The target is a Peptidase S24/S26A/S26B/S26C domain-containing protein from Gammaproteobacteria bacterium, possibly one domain of it.

Target sequence: MSDTDIKAQIEAELAQGSCAASELIALQVIGDSMEPEFKHGAIVVIDQDAVIRDRVYVLVMIEGGLALRQLLIEDERYIIQPLNDAYMHERQEVPQSALKGVIVQQTPPKGRRKDRIIYTYES

Starting nanobody, numbered sequentially along the chain: QVQLVESGGGLVQPGGSLRLSCAASGFTFSDYSMNWYRQVPGQGLEWVTSISDDGDTWYADSVKGRFTVSRDNPKSTVSLQMNSLKPEDTGVYYCMALSDDPYDEEHWGQGTQVTVSS

This is the structural model for those sequences.
């Protein structure tokens, strides 16, 4: 996924977004590395101000551009991994500065507003 | 008035099964997508599964293959069959309803406790 494609998707989806004073961005999931939970064509909403916690789903800068991954925090290390077992060779440690935000919502491919899935990482 | 009431929670040993139910009233059930969330002590609210008004289903990675969501529109109920339960599944399970109307907020039940422990 290129930076140009991500930027265009973010601008289009933010135009459809509800509200928010926070740093929310929307982008389309490309590829199958986060299956089964995030399928190609899903729309994710990312909170760039969210607190980073273990097991959240993140937008992260890696070699080749921005990617979506699960974050694991182990002994003060930030480990990112795909959810799809076929991509587990892409599990890697990253600096905290590579983490660009936390997924707080998705809409599955062809989904409607009522099909959105909300990720709440705070009780 | 909108009301969602969960039931069927309880204490079960690891590897066991439970079936949760959510009874809905005060809205046109067949127009809503229905969702299950769980709150684990010391962690936030975690999405578990969803079922659309058209019957499409989605599952969190952590429950896929073990949990099955279903709905019965004539009875205005959504159910969650939970098999092969693990201690990590312990929590308060909430059902939640969503519509396409951006001015219609999320509707939440009060929850039912599931405890998986030997």
């Amino acid at each position: 996924m290129s930076d140009t494609d991500i930027k265009a998707q973010i601008e289009a989806e933010l135009a459809q977004g509800s509200c928010a004073a926070s740093e929310l961005i929307a982008l389309q999931v490309i590829g199958d590395s986060m299956e089964p939970e995030f399928k190609h064509g899903a729309i994710v909403v990312i909170d760039q101000d969210a607190v980073i916690r273990d097991r959240v789903y993140v937008l992260v800068m890696i070699e080749g551009g921005l990617a979506l991954r699960q974050l694991l925090i182990e002994d003060e290390r930030y480990i990112i991994q795909p959810l799809n077992d076929a991509y587990m060779h892409e599990r890697q440690e990253v600096p905290q500065s590579a983490l660009k935000g936390v997924i707080v919502q998705q809409t599955p491919p062809k989904g409607r507003r009522k099909d959105r899935i909300i990720y709440t990482y705070e009780s | 008035q909108v009301q969602l009431v969960e039931s069927g929670g309880g204490l079960v040993q690891p590897g066991g099964s439970l079936r949760l139910s959510c009874a809905a009233s005060g809205f046109t059930f067949s127009d809503y997508s229905m969702n299950w969330y769980r709150q684990v002590p010391g962690q936030g609210l975690e999405w578990v599964t969803s079922i659309s008004d058209d019957g499409d289903t989605w599952y969190a990675d952590s429950v896929k293959g073990r949990f099955t969501v279903s709905r019965d529109n004539p009875k205005s109920t959504v159910s969650l069959q939970m098999n092969s339960l693990k201690p990590e599944d312990t929590g308060v399970y909430y059902c939640m309803a969503l519509s396409d109307d951006p001015y219609d907020e999320e509707h939440w039940g009060q929850g039912t406790q599931v405890t998986v422990s030997s």

Every structure and every binding outcome described here is computed by a model; none has been measured.

### Tyrosine at 101, asparagine at 102

What happens when two neighbors in the CDR3 loop change together, aspartate 101 to tyrosine and proline 102 to asparagine? Predicted affinity falls sharply, and the starting design remains the incumbent. In that design, both binder residues only graze the target's Arg113. In the variant, the model no longer places the nanobody on the target with confidence, so there are no new contacts to read. Asp101 may matter as a negative charge near a positive arginine, but contacts this light don't fully explain so large a loss, and the pair leaves the blame undivided.

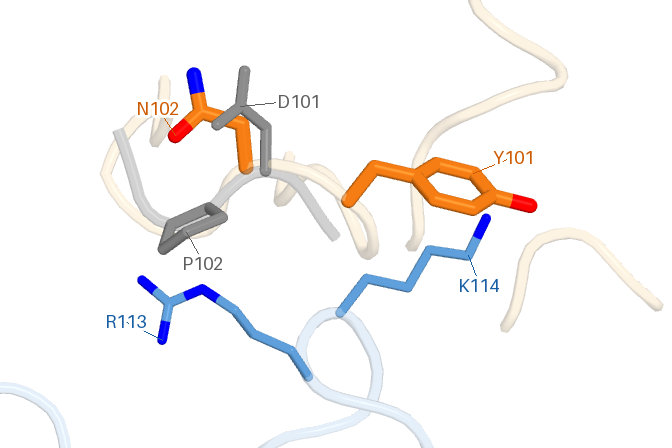
Aspartate 101 to tyrosine and proline 102 to asparagine, with the old side chains in gray, the new ones in orange, and the target's Arg113 and Lys114 in blue. Only one of the repeated predictions is pictured each time, with dashes for its possible hydrogen bonds; the discussion ignores those that don't recur across predictions.

### Threonine at 100

What if aspartate 100, also in CDR3, becomes threonine? The modelled interface deteriorates badly, and the incumbent stands. Asp100 does a great deal there: its side chain hydrogen-bonds to the backbone of the target's Arg113 and Lys114, packs against Lys114 and forms a salt bridge with it. Threonine can still hydrogen-bond, but it carries no charge, so the salt bridge is impossible. That loss is a likely reason the model finds no dependable placement for the variant.

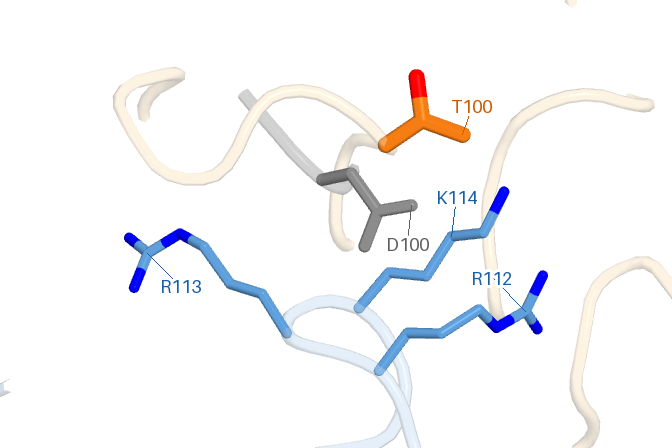
Aspartate 100 to threonine, beside the target's Arg112, Arg113 and Lys114.

### Glutamate at 100, asparagine at 102

Suppose the charge at 100 is kept, with aspartate 100 to glutamate, while proline 102 changes to asparagine. How does this variant fare? Predicted binding is greatly reduced, and the incumbent is unchanged. Asp100 holds the target's Arg113 and Lys114, while Pro102 touches Arg113 only lightly. Glutamate has the same charge as aspartate but a longer side chain, so size may matter at 100 as well as charge. With two mutations made at once, that remains a suspicion.

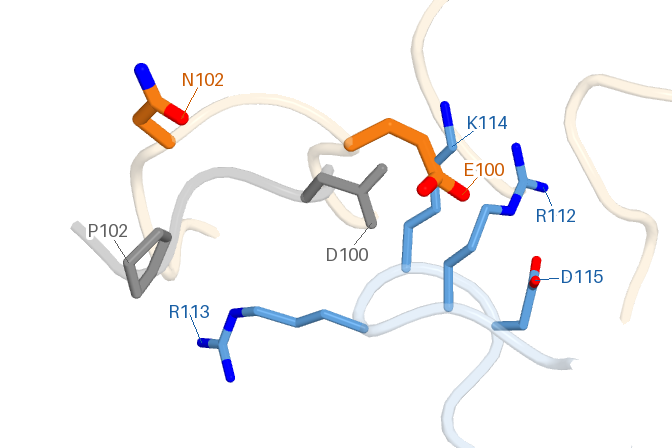
Aspartate 100 to glutamate and proline 102 to asparagine, near the target's Arg112, Arg113, Lys114 and Asp115.

### Aspartate at 33

The target's surface is rich in positive charge here. What does one more acid do in CDR1, with serine 33 to aspartate? Predicted affinity drops steeply, and the variant is set aside. In the incumbent, Ser33 hydrogen-bonds to the backbone of the target's Lys114, packs on that lysine, and hydrogen-bonds to Asp115. The last partner suggests a reason: a negative side chain would sit close to the target's own negative Asp115 and be repelled. A basic neighborhood can still contain an acidic spot.

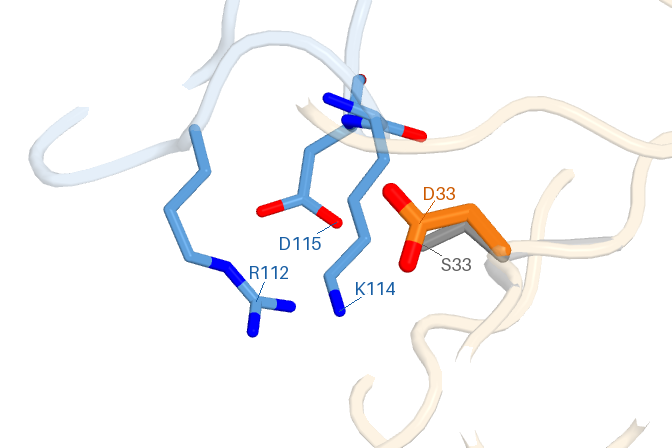
Serine 33 to aspartate, with the target's Arg112, Lys114 and Asp115.

### Isoleucine at 58, arginine at 106

Can a smaller greasy side chain replace a large aromatic one? Here tryptophan 58 to isoleucine, in CDR2, comes with glutamate 106 to arginine, in CDR3. The modelled interface deteriorates severely, and the incumbent keeps its place. Trp58 packs on the target's Pro108 and Asp115, whereas Glu106 has only slight contact with Arg116 and Ile118. Isoleucine is nonpolar too, but it offers less surface than tryptophan, which may be part of the trouble. The change of charge at 106 could equally contribute.

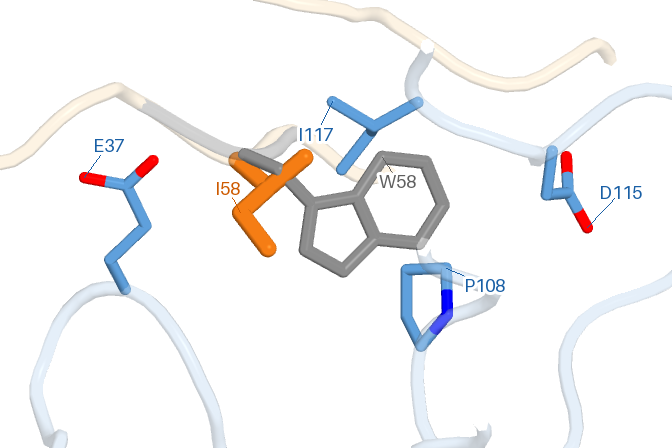
Tryptophan 58 to isoleucine, near the target's Glu37, Pro108, Asp115 and Ile117.

### Tryptophan at 31 and 98

If one tryptophan is useful, are two more better? This variant takes aspartate 31 to tryptophan in CDR1 and leucine 98 to tryptophan in CDR3. Predicted binding is far weaker, and the incumbent remains. Asp31 hydrogen-bonds to the target's Lys114 through its own backbone, and Leu98 packs on Lys114 and Arg116. A plausible reading is that such bulky side chains crowd surfaces that are already in contact. Which of the two does more harm cannot be told.

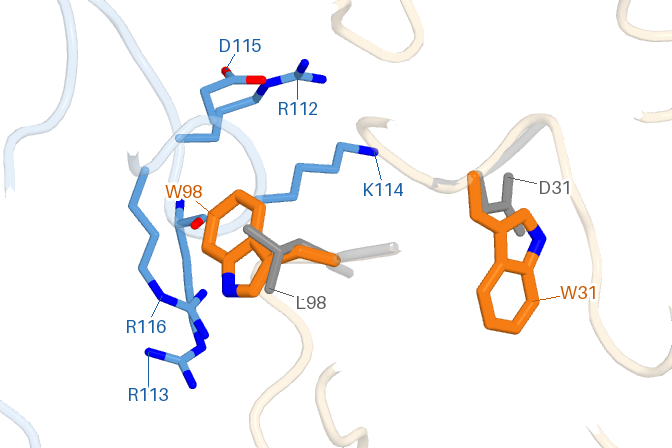
Aspartate 31 and leucine 98, both to tryptophan, around the target's Arg112, Arg113, Lys114, Asp115 and Arg116.

### Alanine at 52, proline at 100

What becomes of the interface with serine 52 to alanine in CDR2 and aspartate 100 to proline in CDR3? Predicted affinity collapses, so nothing is carried forward. Ser52 merely brushes the target's Arg112 and Asp115, while Asp100 makes the hydrogen bonds and salt bridge already described. Proline's side chain has neither charge nor hydrogen-bonding groups, so it cannot replace those contacts. The mutation at 100 is the likelier culprit, though the pair doesn't prove it.

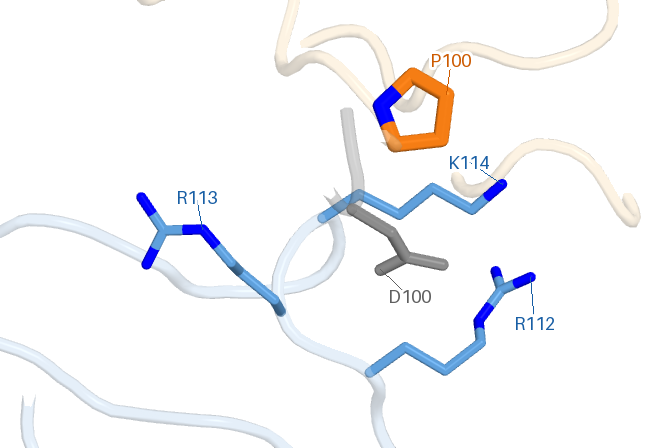
Aspartate 100 to proline, facing the target's Arg112, Arg113 and Lys114.

### Glutamate at 31, arginine at 33

Would the opposite charge suit position 33? Now serine 33 goes to arginine, alongside aspartate 31 to glutamate. The modelled interface again deteriorates greatly, and the incumbent holds. Ser33 touches both Lys114 and Asp115 on the target. Arginine might be drawn to the aspartate, but it is also large and would bring positive charge up to a lysine, which may be what costs it. Position 31 changes too, so the evidence against arginine is shared.

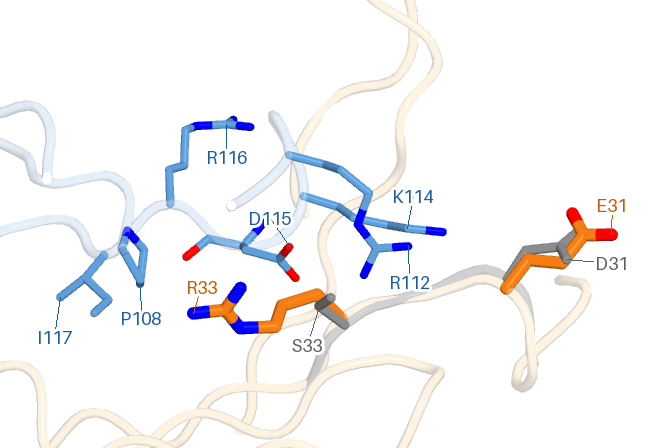
Serine 33 to arginine and aspartate 31 to glutamate, near the target's Pro108, Arg112, Lys114, Asp115, Arg116 and Ile117.

### Phenylalanine at 59, glutamine at 98

What if a greasy CDR3 residue turns polar, leucine 98 to glutamine, while tyrosine 59 to phenylalanine removes a hydroxyl in CDR2? Predicted binding is improved, and this variant becomes the new incumbent. Leu98 packed on the target's Lys114 and Arg116. Gln98 still packs on Lys114 and adds hydrogen bonds to the backbone of both residues and to Arg116 itself. Phe59 makes only slight contact with Glu37, where Tyr59 had no steady contact, and Trp47 gives up its packing on Tyr119. The new hydrogen bonds are a reasonable explanation for the gain, but the two mutations are not separated.

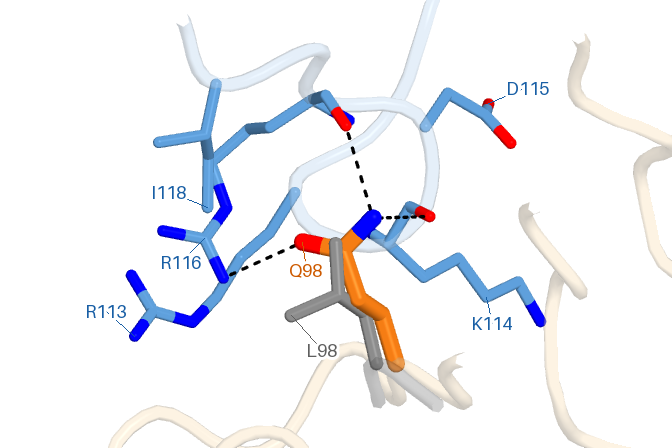
Leucine 98 to glutamine, among the target's Arg113, Lys114, Asp115, Arg116 and Ile118.

### Glutamate at 31, aspartate at 99

Starting now from the improved design, does extra acid in CDR3 help? The mutations are serine 99 to aspartate and aspartate 31 to glutamate. Predicted affinity falls a long way, and both are dropped. Ser99 lies lightly against the target's Arg113 and Lys114, so charge alone would seem to favor an aspartate. Asp31 contributes a backbone hydrogen bond to Lys114. These contacts don't explain the failure, which is a useful warning: opposite charges nearby don't guarantee a better fit.

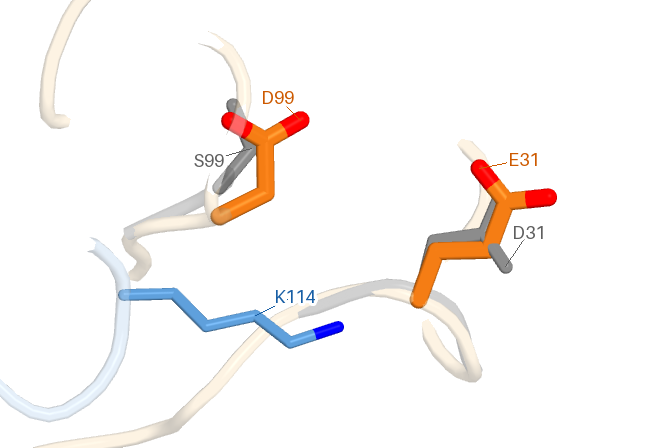
Serine 99 to aspartate and aspartate 31 to glutamate, beside the target's Lys114.

### Lysine at 58, arginine at 59

Could positive charges serve CDR2 better, with tryptophan 58 to lysine and phenylalanine 59 to arginine? The modelled interface suffers a heavy loss, and the incumbent is retained. Trp58 packs on the target's Pro108 and Asp115; Phe59 has a faint contact with Glu37. Both new residues have acidic target residues nearby, yet that doesn't rescue the variant. Losing tryptophan's broad aromatic surface is one likely cause, as it may have been with isoleucine, though here too a second mutation is present.

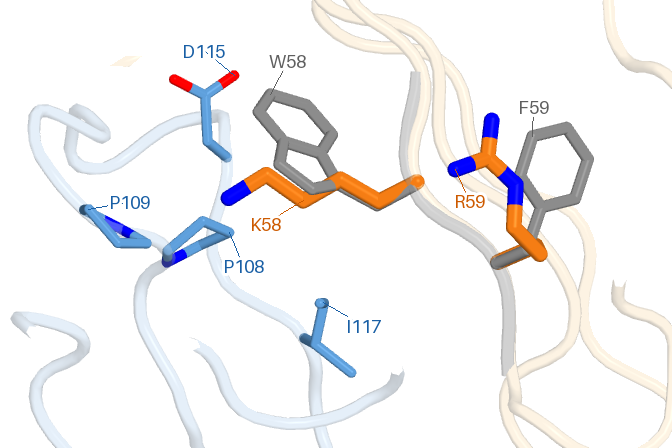
Tryptophan 58 to lysine and phenylalanine 59 to arginine, near the target's Pro108, Pro109, Asp115 and Ile117.

### Histidine at 35

What does a single mutation in CDR1, asparagine 35 to histidine, do? Predicted affinity rises, and the variant becomes the incumbent. Asn35 scarcely met the target's Arg116. His35 hydrogen-bonds to the backbone of Lys114 and packs on Asp115. Ser33 loses its own hydrogen bond to the Lys114 backbone, so the gain comes with a small trade. The larger, still polar ring probably reaches contacts that asparagine did not. Because nothing else changes, the credit belongs to this mutation.

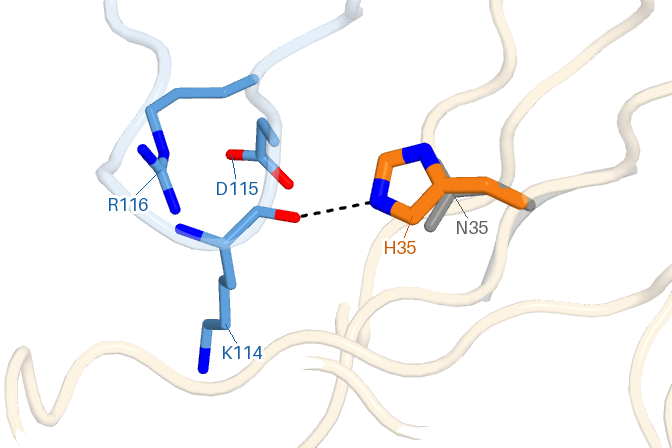
Asparagine 35 to histidine, with the target's Lys114, Asp115 and Arg116.

### Threonine at 50, proline at 100

Does proline at 100 fare differently in this new setting? Aspartate 100 to proline returns, now with serine 50 to threonine in CDR2. Predicted binding is drastically reduced, and the incumbent survives. Ser50 makes only a passing contact with the target's Ile117, while Asp100 still bonds to Arg113 and Lys114. As before, proline cannot supply the missing charge, which probably accounts for much of the loss. Threonine's share is unknown.

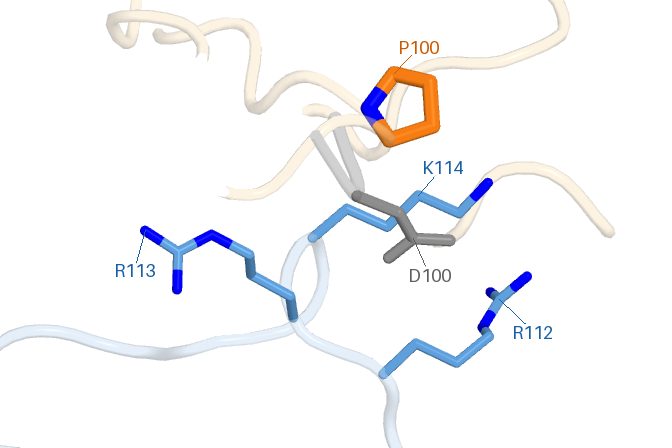
Aspartate 100 to proline, opposite the target's Arg112, Arg113 and Lys114.

### Valine at 54, serine at 100

And if two acids are lost at once, aspartate 54 to valine in CDR2 and aspartate 100 to serine in CDR3? The modelled interface deteriorates profoundly, and neither mutation is kept. In the incumbent, Asp54 makes only light contact with the target's Arg112, whereas Asp100 is firmly engaged with Arg113 and Lys114. Serine is small and polar but uncharged, so it cannot form the salt bridge to Lys114. That probably matters, but valine's part can't be read from this pair.

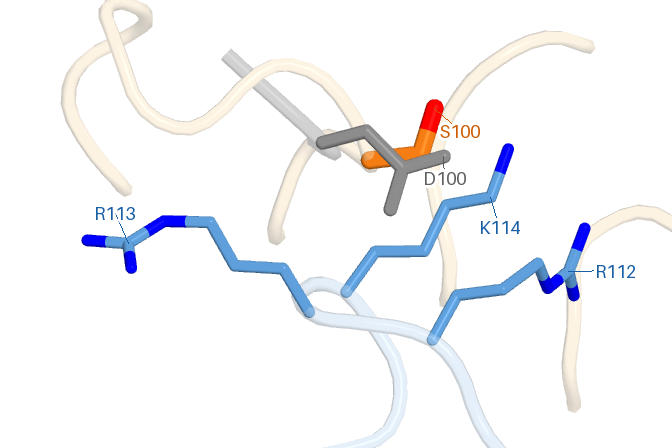
Aspartate 100 to serine, by the target's Arg112, Arg113 and Lys114.

### Glutamine at 54

What, then, does position 54 do when it changes alone, aspartate 54 to glutamine? Predicted binding is essentially unchanged, and the incumbent stays as it was. Gln54 touches the target's Arg112 as lightly as Asp54 did. Elsewhere, the binder's Asp61 gains packing on Pro36, with no clear benefit overall. Where a charged side chain is barely engaged, swapping it for a neutral polar one may simply cost little.

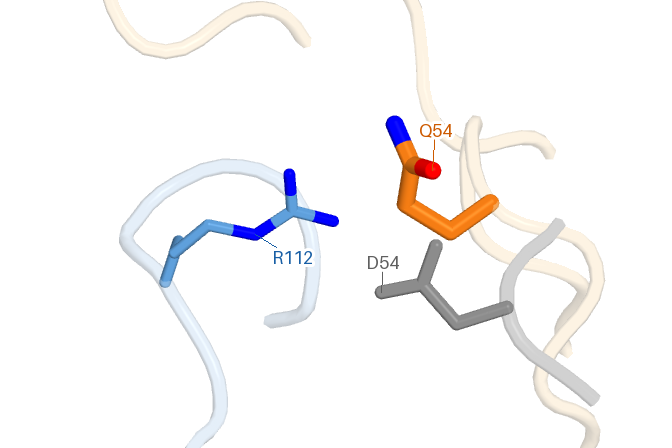
Aspartate 54 to glutamine, at the target's Arg112.

### Glutamate at 100

Earlier, glutamate at 100 came with a second mutation. What does aspartate 100 to glutamate do alone? Predicted affinity plummets, and the incumbent is untouched. The charge is the same, the partners would be the same Arg113 and Lys114 on the target, yet the model finds no trustworthy placement. The extra length is the obvious difference, so this position seems to need a short acid rather than just any acid.

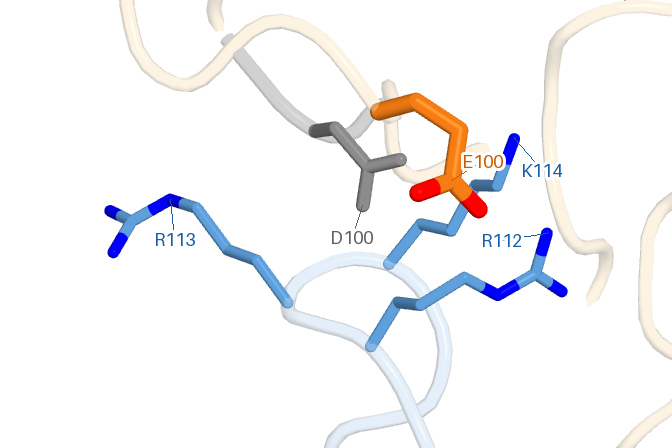
Aspartate 100 to glutamate, near the target's Arg112, Arg113 and Lys114.

### Arginine at 32, leucine at 98

What if position 98 goes back, glutamine 98 to leucine, while tyrosine 32 to arginine changes CDR1? The modelled interface improves, and the variant replaces the incumbent. Gln98 gives up its hydrogen bonds to the target's Lys114 and Arg116; Leu98 packs on Leu14 and Lys114 instead. Tyr32 had slight contact with Lys114, and Arg32 has no steady contact at all. Nonpolar contact between the two leucines may repay the lost hydrogen bonds, but arginine's contribution is not isolated.

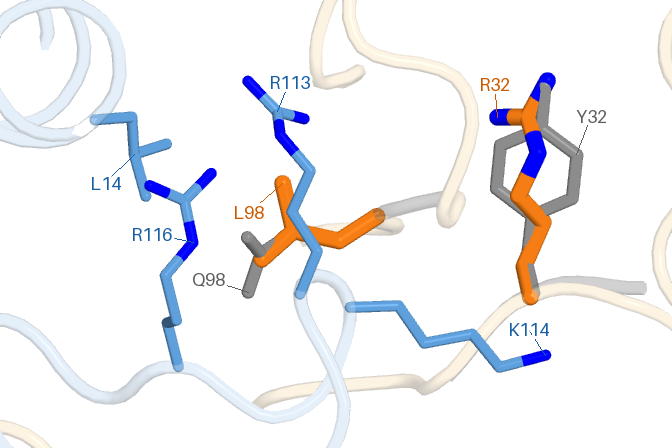
Glutamine 98 to leucine and tyrosine 32 to arginine, around the target's Leu14, Arg113, Lys114 and Arg116.

### The final design

That last variant is the best of all, with predicted binding far better than the start. It differs from the starting nanobody at three positions, Arg32, His35 and Phe59, since Leu98 has returned to its original identity.

Final sequence: QVQLVESGGGLVQPGGSLRLSCAASGFTFSDRSMHWYRQVPGQGLEWVTSISDDGDTWFADSVKGRFTVSRDNPKSTVSLQMNSLKPEDTGVYYCMALSDDPYDEEHWGQGTQVTVSS

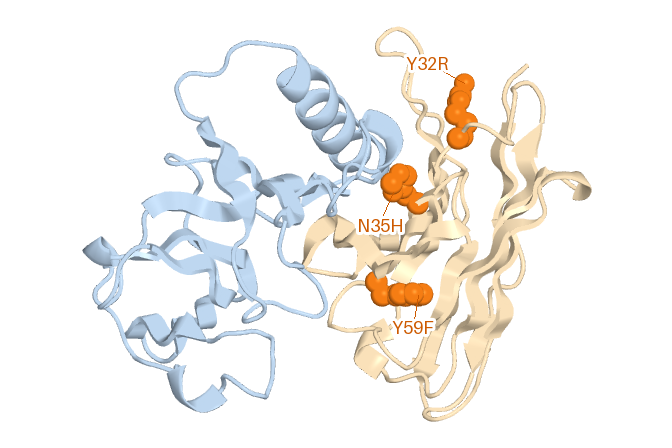
The whole final complex, with the target in pale blue, the binder in pale orange, and the side chains that differ from the start as orange spheres.

### What this target wants from a binder

Where does the interface rest? Above all on the target's basic stretch from Arg112 to Lys114. The predictions favor a short acid at 100: threonine and glutamate each fail alone, and proline and serine fail in pairs. Asp53 adds salt bridges to Arg112 and Lys114, though it is never varied.

What suits CDR1? Histidine at 35 has the clearest support, as it improves the prediction alone. Small, neutral serine is favored at 33, where aspartate fails alone and arginine fails in company. Aspartate at 31 is the safer choice, although its replacements were only tried in pairs.

And the greasier contacts? Keep the broad aromatic at 58, over Pro108; isoleucine and lysine both appear in failed pairs. Position 98 accepts leucine or glutamine in improving pairs, while tryptophan appears in a failing one. In the final model, leucine there meets Leu14, and framework residues Tyr37, Leu45 and Trp108 pack on Ile10.

What should be avoided? Longer or uncharged side chains at 100, charge at 33, and the assumption that any acid near a basic residue will help. Position 54 is more forgiving, at least toward glutamine. Arg32 and Phe59 arrived in improving pairs, so their own value remains open.